# Side-chain replacements in a nanobody against a bacterial MbtH domain protein

Target, a bacterial MbtH domain protein: MDELVQRLSEGKHPVEVGLRPEKTVTAFKESIDRGYVYIKFTQTRGGTELGVQLDEKACNFQTTNFEQATGTAHIEGDLTLNYVKVRCIADINLPTLTGEGNLEPVTEVTVA

Starting nanobody, numbered sequentially along its chain: QVQLVESGGGVVQPGRSLRLSCAASGFTSSINAMGWYRQAPGKQRELVASIFSIGGETNYADSVKGRFTISRDNSKNTMYLQMNSLKPEDTAVYYCATSESNAVGHEHYYHWGQGTQVTVSS

Modelled complex:
Amino acid sequence: MDELVQRLSEGKHPVEVGLRPEKTVTAFKESIDRGYVYIKFTQTRGGTELGVQLDEKACNFQTTNFEQATGTAHIEGDLTLNYVKVRCIADINLPTLTGEGNLEPVTEVTVA
Amino acid sequence: QVQLVESGGGVVQPGRSLRLSCAASGFTSSINAMGWYRQAPGKQRELVASIFSIGGETNYADSVKGRFTISRDNSKNTMYLQMNSLKPEDTAVYYCATSESNAVGHEHYYHWGQGTQVTVSS
């Protein structure tokens, strides 16, 4: 398995939300509404920013207040990294737009 | 197979502009991220600007934000880097990169160009 994928799949890692043009809760909300967010793993060489296709059913925003920028957002979604299909899982604190995340390689046994 | 050809580098005075081009040839249906990297003498290669295929979202290193603009022409698989207000600190070899991953960084690009030299000196 690819070394980067393996490294990011072991344990929890610091992440931040990749936002354009500004790092704001509004921009994060808009990305969630589009179903596609950017999550940056900050402790790799030069950082690793991932484009994550959200799995709406697995995300949890029950404690999230986008208007007041409080609470946490639980996100889960899919991407391909170095030819490995992976799931990205992250919990994001809205006041800071930072949190912790990890990858999970998608096993060959999947429900199609 | 994908080939990347950079052009537009050169020697310019501080405060001037250059426009870099990166032409990708070959079949490109699997390109998900594109970017410009640079490497100055004695330094590690660093990300300068990137663009994702989905959404067209761009990102810039803090040192170039507001001065550099990445863009692409989807019809030709060509990416551009407009570099304004150049400084001596921008002197580096600039590399075009494309990835089949939904990722931008140093550890996951598959295709690199050979680079084009940009020198900013008085």
């Amino acid at each position: 398995m690819d070394e980067l994928v393996q490294r990011l799949s072991e344990g929890k890692h610091p992440v931040e939300v990749g936002l354009r043009p500004e790092k704001t809760v509004t921009a994060f909300k808009e990305s969630i509404d589009r179903g596609y967010v950017y999550i940056k793993f900050t402790q790799t060489r030069g950082g690793t920013e991932l484009g994550v296709q959200l799995d709406e059913k697995a995300c949890n925003f029950q404690t999230t207040n986008f208007e007041q920028a409080t609470g946490t957002a639980h996100i889960e979604g899919d991407l391909t990294l170095n030819y490995v299909k992976v799931r990205c899982i992250a919990d994001i604190n809205l006041p800071t737009l930072t949190g912790e995340g990890n990858l999970e390689p998608v096993t060959e046994v999947t429900v199609a | 197979q994908v080939q990347l050809v950079e052009s537009g580098g050169g020697v310019v005075q501080p405060g001037r502009s250059l426009r870099l081009s990166c032409a990708a040839s070959g079949f490109t249906s699997s390109i998900n991220a594109m970017g410009w990297y640079r490497q100055a003498p004695g330094k590690q290669r660093e990300l300068v600007a990137s663009i994702f295929s989905i959404g067209g979202e761009t990102n810039y290193a803090d040192s170039v934000k507001g001065r550099f603009t990445i863009s692409r022409d989807n019809s030709k698989n060509t990416m551009y880097l407009q570099m304004n207000s150049l400084k001596p600190e921008d002197t580096a070899v600039y590399y075009c990169a494309t990835s089949e991953s939904n990722a931008v960084g140093h550890e996951h690009y598959y295709h690199w160009g050979q680079g084009t030299q940009v020198t900013v000196s008085s």

All structures and binding outcomes described here are computed, and none has been checked by experiment.

## CDR2 and CDR3 around target Tyr38 and Leu81

The first design puts glycine in place of both Asn59 in the nanobody's CDR2 and Ser101 in its CDR3, and is predicted to impair binding. In the parent sequence, meaning the best design so far, Asn59 rests against target Arg20, while Ser101 lies on target Leu81 and hydrogen-bonds to the backbone of target Asn82. The variant cannot be placed on the target with confidence. Lost side-chain contacts or greater loop flexibility could be responsible, and neither replacement is kept.

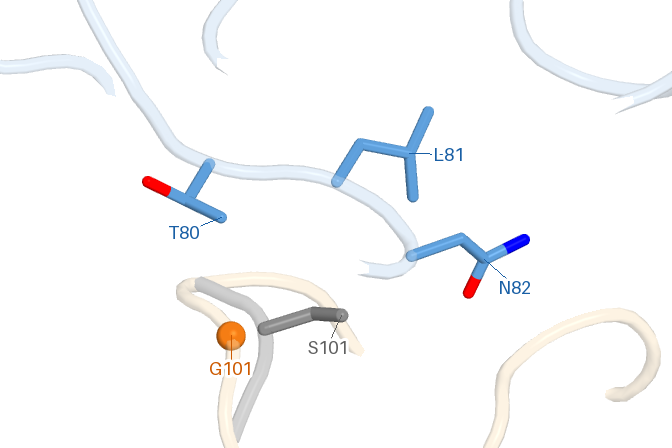
Glycine in place of Ser101 near target Thr80, Leu81 and Asn82, with the old side chain in gray, the new residue in orange and the target in blue. Only one of the repeated predictions is pictured each time, with dashes for its possible hydrogen bonds; the text goes by what most predictions agree on, which may be fewer bonds.

With methionine in place of Ser50 and aspartate in place of Asn102, the nanobody is less likely to bind, by the model. Ser50, in CDR2, has no consistent contact with the target. Asn102, in CDR3, pairs its backbone with those of target Gly51 and Thr80 and lies against target Leu79. No reliable pose emerges, so the added bulk and added charge cannot be judged separately. The parent sequence stands.

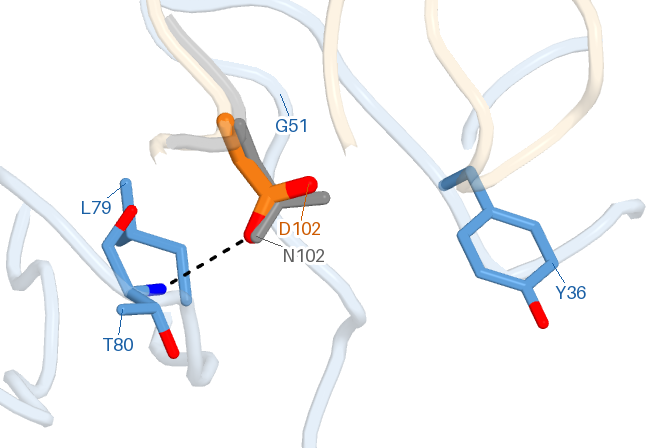
Aspartate in place of Asn102, with target Tyr36, Gly51, Leu79 and Thr80.

Isoleucine in place of Phe52, together with valine in place of Ala103, is predicted to impair binding severely. The nanobody's Phe52 ring sits against target Tyr38, whereas Ala103 only grazes target Glu49, Leu50 and Leu81. The model finds no convincing arrangement for this design. A branched side chain may be a poor substitute for the flat ring, or valine may crowd the CDR3 loop.

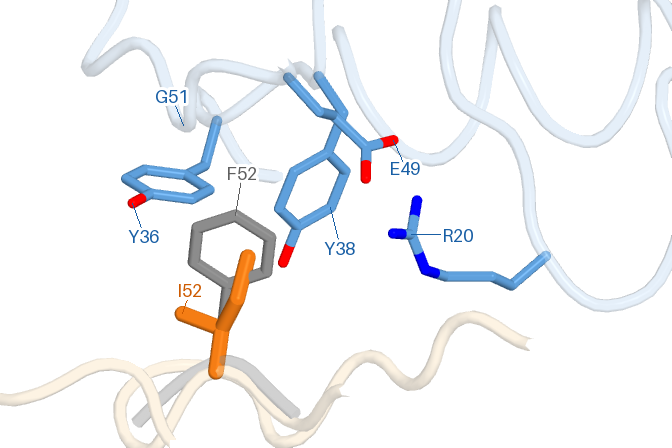
Isoleucine in place of Phe52, overlaid on the parent's pose near target Tyr36, Tyr38 and Glu49.

A design with histidine in place of Phe52 and tyrosine in place of His108 is far less likely to bind, by the model. The original residues lean on target Tyr38 and Leu81, respectively. Histidine keeps a ring at position 52 but is smaller and more polar, while tyrosine needs more room at position 108. Either could matter, and the variant's position on the target is unresolved.

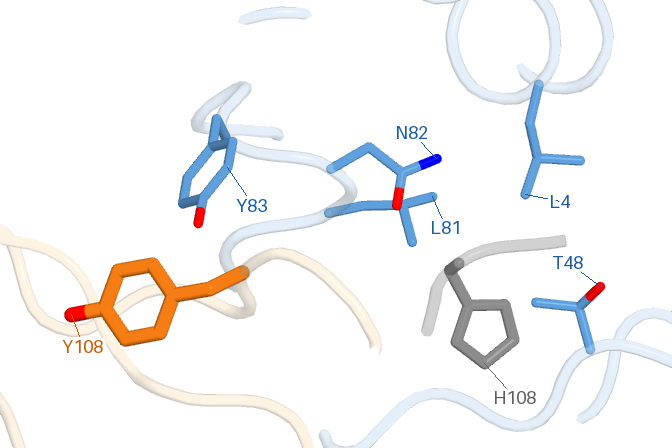
Tyrosine in place of His108, overlaid on the parent's pose near target Leu4, Thr48, Leu81 and Asn82.

## CDR3 between target Tyr83, Arg7 and Arg45

Placing asparagine in place of Glu100 and isoleucine in place of Tyr110 is predicted to impair binding greatly. Nanobody Glu100 lies along target Tyr83 and hydrogen-bonds to it, which a shorter, neutral amide may struggle to do. Tyr110 makes no lasting target contact, though it could support the loop. Without a trustworthy pose, both explanations are tentative.

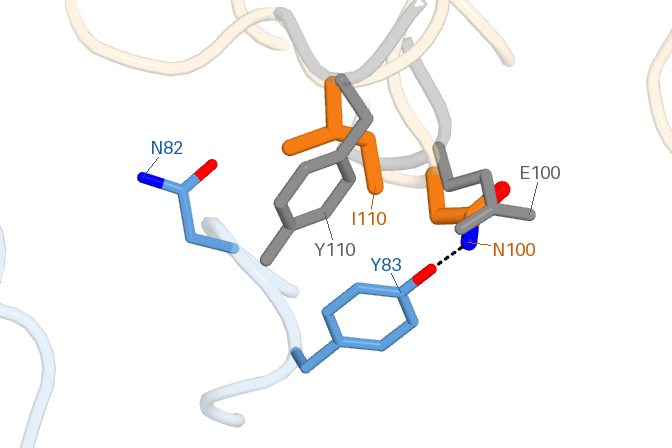
Asparagine in place of Glu100 and isoleucine in place of Tyr110, with target Asn82 and Tyr83.

Asparagine in place of Val104 and valine in place of Glu107 make the nanobody much less likely to bind, by the model. Val104 pairs with target Glu49 through the backbone. Glu107 forms a salt bridge with Arg7 in a target helix, contacts target Leu4 and Arg45, and hydrogen-bonds to the Arg45 backbone. A valine side chain can supply neither polar interaction, a plausible cost, but the design has no dependable pose and position 104 may contribute.

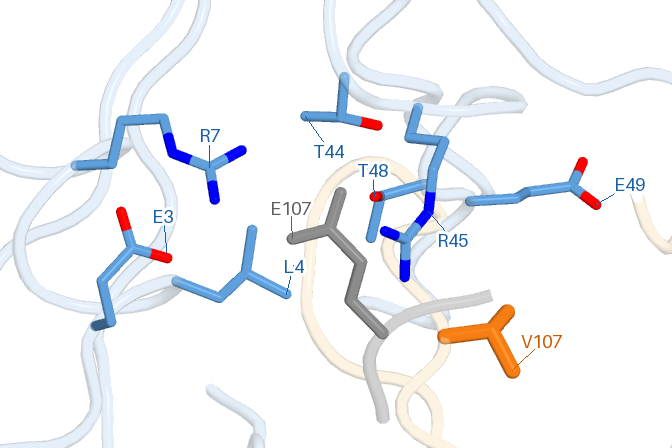
Valine in place of Glu107, overlaid on the parent's pose near target Glu3, Leu4, Arg7 and Arg45.

The next design carries phenylalanine in place of Glu100 and methionine in place of Tyr110, and is predicted to impair binding sharply. Phenylalanine could in principle stack on target Tyr83, but it cannot reproduce the glutamate's hydrogen bond, and the model settles on no clear complex. Because nanobody Tyr110 changes again, the loss cannot be assigned to position 100 alone.

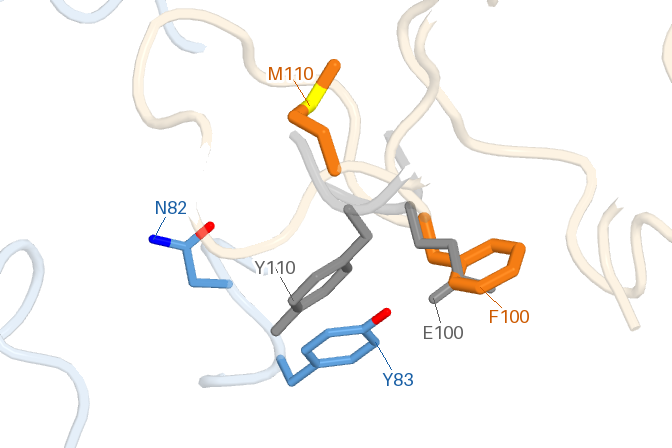
Phenylalanine in place of Glu100 and methionine in place of Tyr110, with target Asn82 and Tyr83.

Aspartate in place of His106, combined with alanine in place of His108, is predicted to improve binding. His106 only skims the target loop from Arg45 to Gly47, whereas Asp106 settles against Arg45, whose positive charge probably suits it. Ala108 gives up the histidine's contact with target Leu81 and just reaches target Asn82. Elsewhere, nanobody Tyr109 gains a hydrogen bond to target Asp2, and Glu100 loses its bond to target Tyr83. The replacements enter the parent sequence together, their separate contributions unknown.

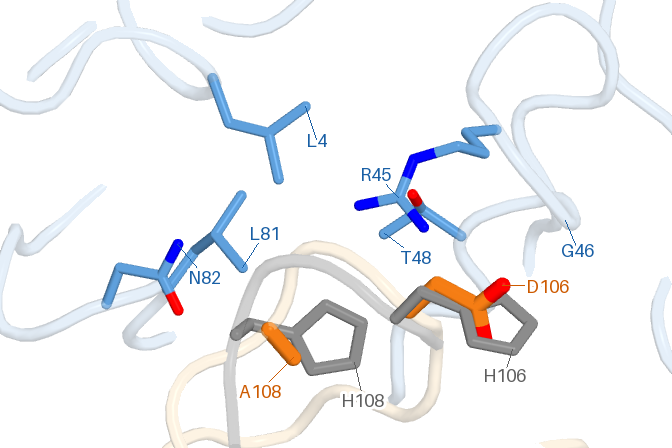
Aspartate in place of His106 and alanine in place of His108, with target Arg45, Gly46, Leu81 and Asn82.

## The target strands and the adjoining Asn82 loop

With tryptophan in place of Phe52 as its only replacement, the nanobody is less likely to bind, by the model. Phenylalanine now contacts target Tyr38 and Glu49, and the larger indole extends this to Leu50 and Gly51. The wider contact does not explain the loss, although the bigger ring may fit less comfortably against these strands. Phe52 is retained.

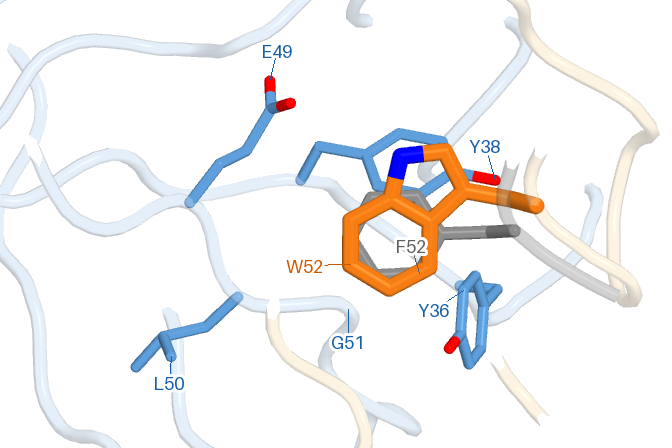
Tryptophan in place of Phe52, with target Tyr38, Glu49, Leu50 and Gly51.

Isoleucine in place of Glu100 and tyrosine in place of Ala108 are together predicted to impair binding severely. In the parent sequence these residues make only glancing contact with target Tyr83 and Asn82, respectively, and the variant yields no credible pose. The result echoes the earlier designs that remove Glu100 or introduce Tyr108, without separating loss of the acid from crowding by the ring.

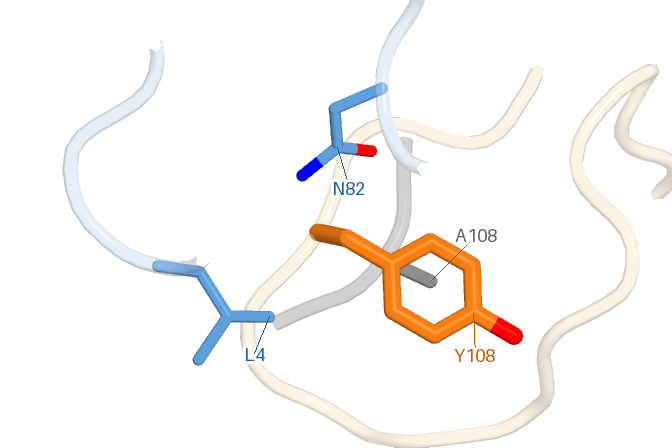
Tyrosine in place of Ala108, with target Leu4 and Asn82.

Aspartate in place of Asn102, this time alone, leaves predicted binding essentially unchanged. The similarly shaped aspartate preserves the hydrogen bonds to the backbone of target Gly51 and Thr80, along with the packing against target Gly51 and Leu79. This suggests that methionine at nanobody position 50 is the liability in the earlier pair, although the parent sequence has since changed. Asn102 stays.

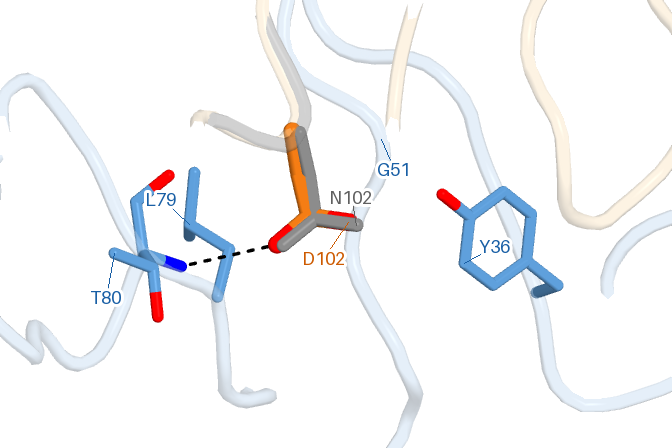
Aspartate in place of Asn102, beside target Tyr36, Gly51, Leu79 and Thr80.

## CDR2 near target Arg20 and Tyr36, with neighboring CDR3 contacts

A design with arginine in place of Glu57 is more likely to bind, by the model. The glutamate touches target Arg20 and Tyr38 but sits near the like charge of target Glu49. Arginine keeps that packing, forms a salt bridge with Glu49, reaches target Gly18 and Leu19, and hydrogen-bonds to the Gly18 backbone. These gains appear to outweigh its closeness to the positive Arg20, and Arg57 joins the parent sequence.

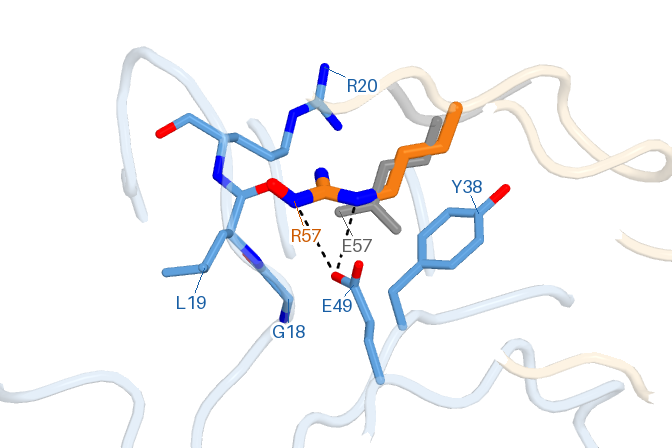
Arginine in place of Glu57, with target Gly18, Leu19, Arg20, Tyr38 and Glu49.

Pairing arginine in place of Ile54 with proline in place of Tyr109 is predicted to impair binding. Arg54 preserves the contacts with target Tyr36 and Tyr38 and adds a hydrogen bond to target Gln53. Pro109 touches target Leu81 and Asn82, but lacks the tyrosine's hydrogen bonds to target Asp2 and Asn82 and its contact with Tyr83. Nanobody Arg57 and Glu107 also lose contacts, though Glu100 regains its bond to Tyr83. Proline, with neither a hydroxyl nor a backbone NH, is a plausible but unproven cause.

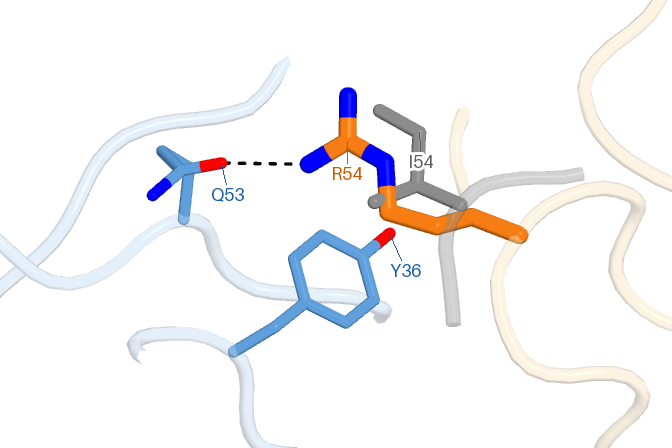
Arginine in place of Ile54, with target Tyr36 and Gln53.

With valine in place of both Ile54 and Ser101, the nanobody is far less likely to bind, by the model. One replacement shortens the side chain resting on target Tyr36. The other removes the hydroxyl that bonds to the backbone of target Asn82 and adds a branch beside target Leu81. The modeled complex is too uncertain to show which matters more.

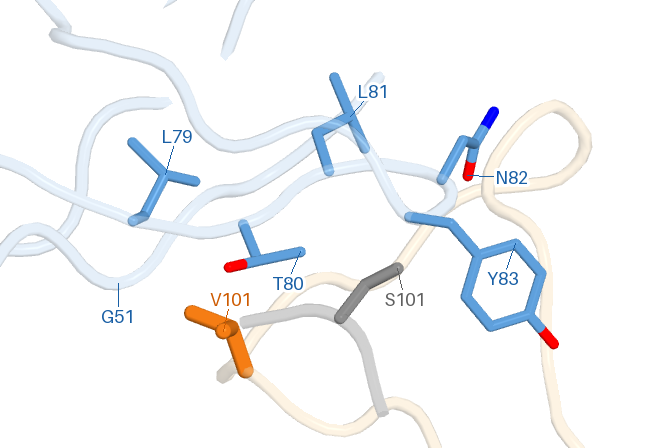
Valine in place of Ser101, with target Gly51 and the segment from Leu79 to Tyr83.

Aspartate in place of Glu107 is predicted to impair binding. The shorter acid maintains the salt bridge to target Arg7 and the contact with target Leu4, but no longer touches target Arg45 or bonds to its backbone. In CDR2, Phe52 loses contact with target Leu50, and Arg57 its bond to target Gly18. Reach therefore seems to matter as well as charge, and Glu107 is kept.

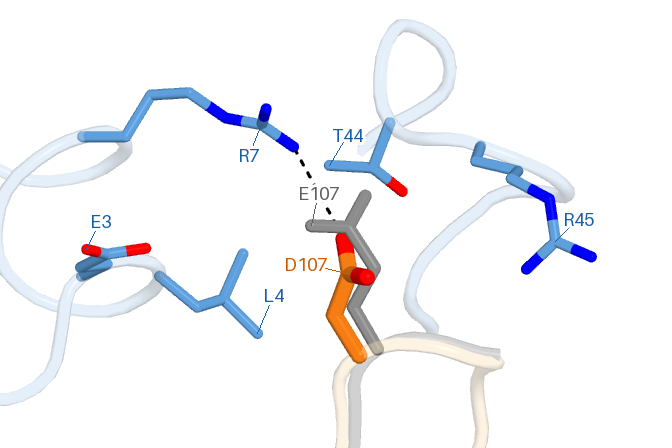
Aspartate in place of Glu107, with target Leu4, Arg7, Thr44 and Arg45.

The design with leucine in place of Arg57 and valine in place of Ala108 is predicted to improve binding. Leucine covers target Gly18, Leu19, Arg20 and Tyr38 as arginine does. It gives up the salt bridge and hydrogen bond, but also removes the positive charge beside Arg20. Val108 lightly brushes target Thr48 and Leu81 in addition to Asn82. Uncharged packing at 57, better filling at 108, or both may account for the gain, and both pass into the parent sequence.

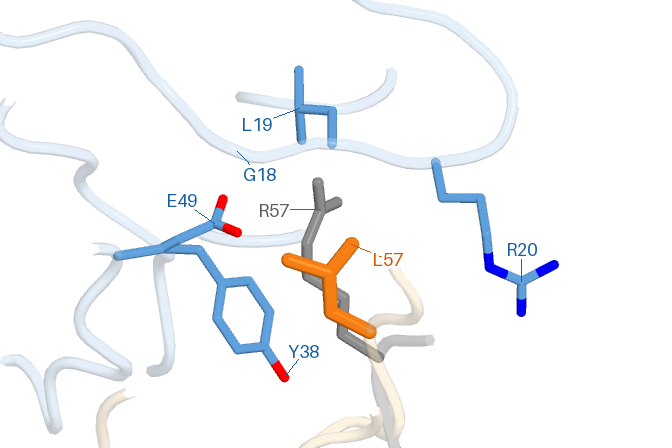
Leucine in place of Arg57, with target Gly18, Leu19, Arg20, Tyr38 and Glu49.

## CDR3 along target Leu79 to Tyr83

Aspartate in place of Glu100 makes the nanobody less likely to bind, by the model. In the current parent sequence, Glu100 once more lies against target Tyr83 and hydrogen-bonds to it, whereas aspartate scarcely reaches that residue. Since the charge is conserved, the loss probably reflects the shorter side chain.

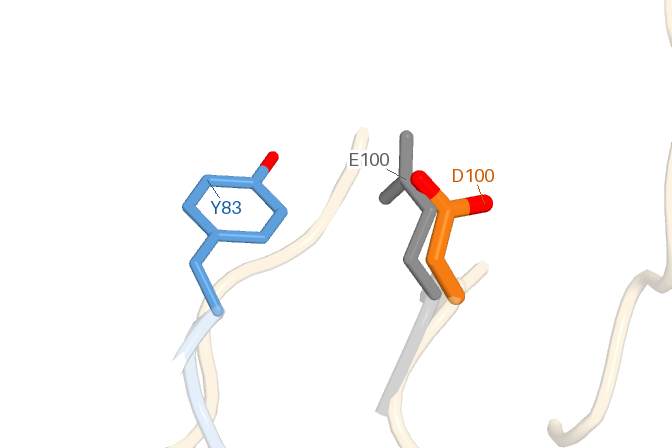
Aspartate in place of Glu100, with target Tyr83.

On this parent sequence, a design with aspartate in place of Asn102 is about equally likely to bind, by the model. Contacts with target Gly51, Leu79 and Thr80 again persist. A backbone hydrogen bond appears between nanobody Leu57 and target Tyr38 without evident benefit, and the replacement is not carried forward.

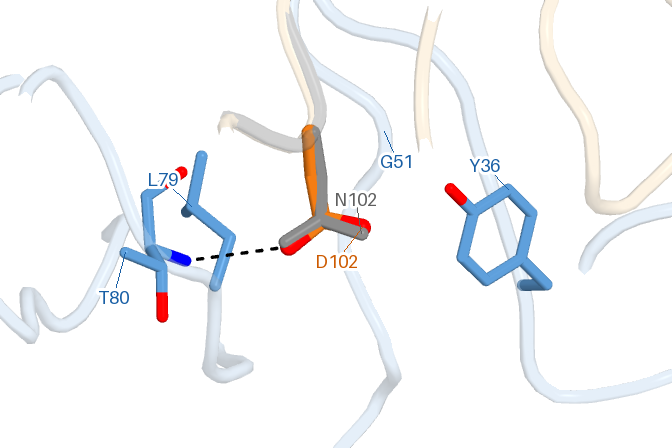
Aspartate in place of Asn102, near target Tyr36, Gly51, Leu79 and Thr80.

Glutamine in place of Ser101 is predicted to impair binding greatly. It retains the serine's contacts with target Leu81 and Asn82 and adds a hydrogen bond to the backbone of target Tyr83. However, the adjacent nanobody Asn102 loses its backbone pairing with target Thr80 and its packing against Leu79, while gaining a bond to target Tyr36. The longer side chain seems to make its own contacts at the cost of shifting the loop off the strand.

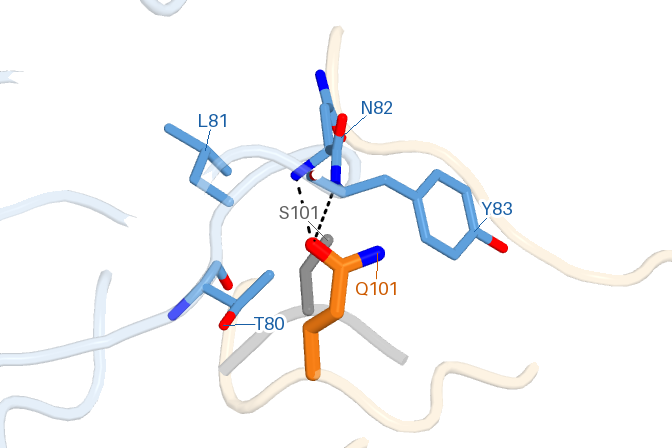
Glutamine in place of Ser101, with target Thr80, Leu81, Asn82 and Tyr83.

## The interface as a whole

The best design has leucine in place of Glu57, aspartate in place of His106 and valine in place of His108. By the model, it is far more likely to bind than the starting nanobody, and its interface is predicted with confidence.

Its sequence is: QVQLVESGGGVVQPGRSLRLSCAASGFTSSINAMGWYRQAPGKQRELVASIFSIGGLTNYADSVKGRFTISRDNSKNTMYLQMNSLKPEDTAVYYCATSESNAVGDEVYYHWGQGTQVTVSS

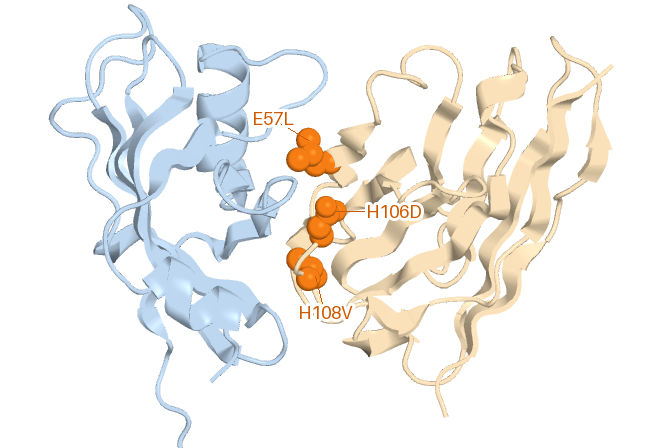
The final complex, with the target in pale blue, the nanobody in pale orange and the side chains that differ from the start as orange spheres.

The predictions favor a CDR3 whose backbone pairs with the target strands, at Gly51 and Thr80 through nanobody position 102 and at Glu49 through position 104. Asparagine and aspartate serve about equally at 102, while a small serine is preferred at 101. Glutamate outperforms aspartate at 100 and 107, apparently because it reaches target Tyr83 and Arg45, respectively, and Glu107 also pairs with target Arg7. The favored combinations place aspartate at 106 beside target Arg45, a small aliphatic residue at 108, and tyrosine at 109 against target Asp2, Asn82 and Tyr83.

In CDR2, the predictions favor hydrophobic packing, with Phe52 on target Tyr38, Ile54 on target Tyr36 and Leu57 on the target loop from Gly18 to Arg20. Nanobody Thr58 and Asn59 add hydrogen bonds to target Arg20 and Glu49. The clearest things to avoid are tryptophan at 52, glutamate at 57, glutamine at 101 and shortened acids at 100 or 107. Tyrosine at 108, proline at 109 and loss of Tyr110 are also suspect, though each occurs only alongside another replacement.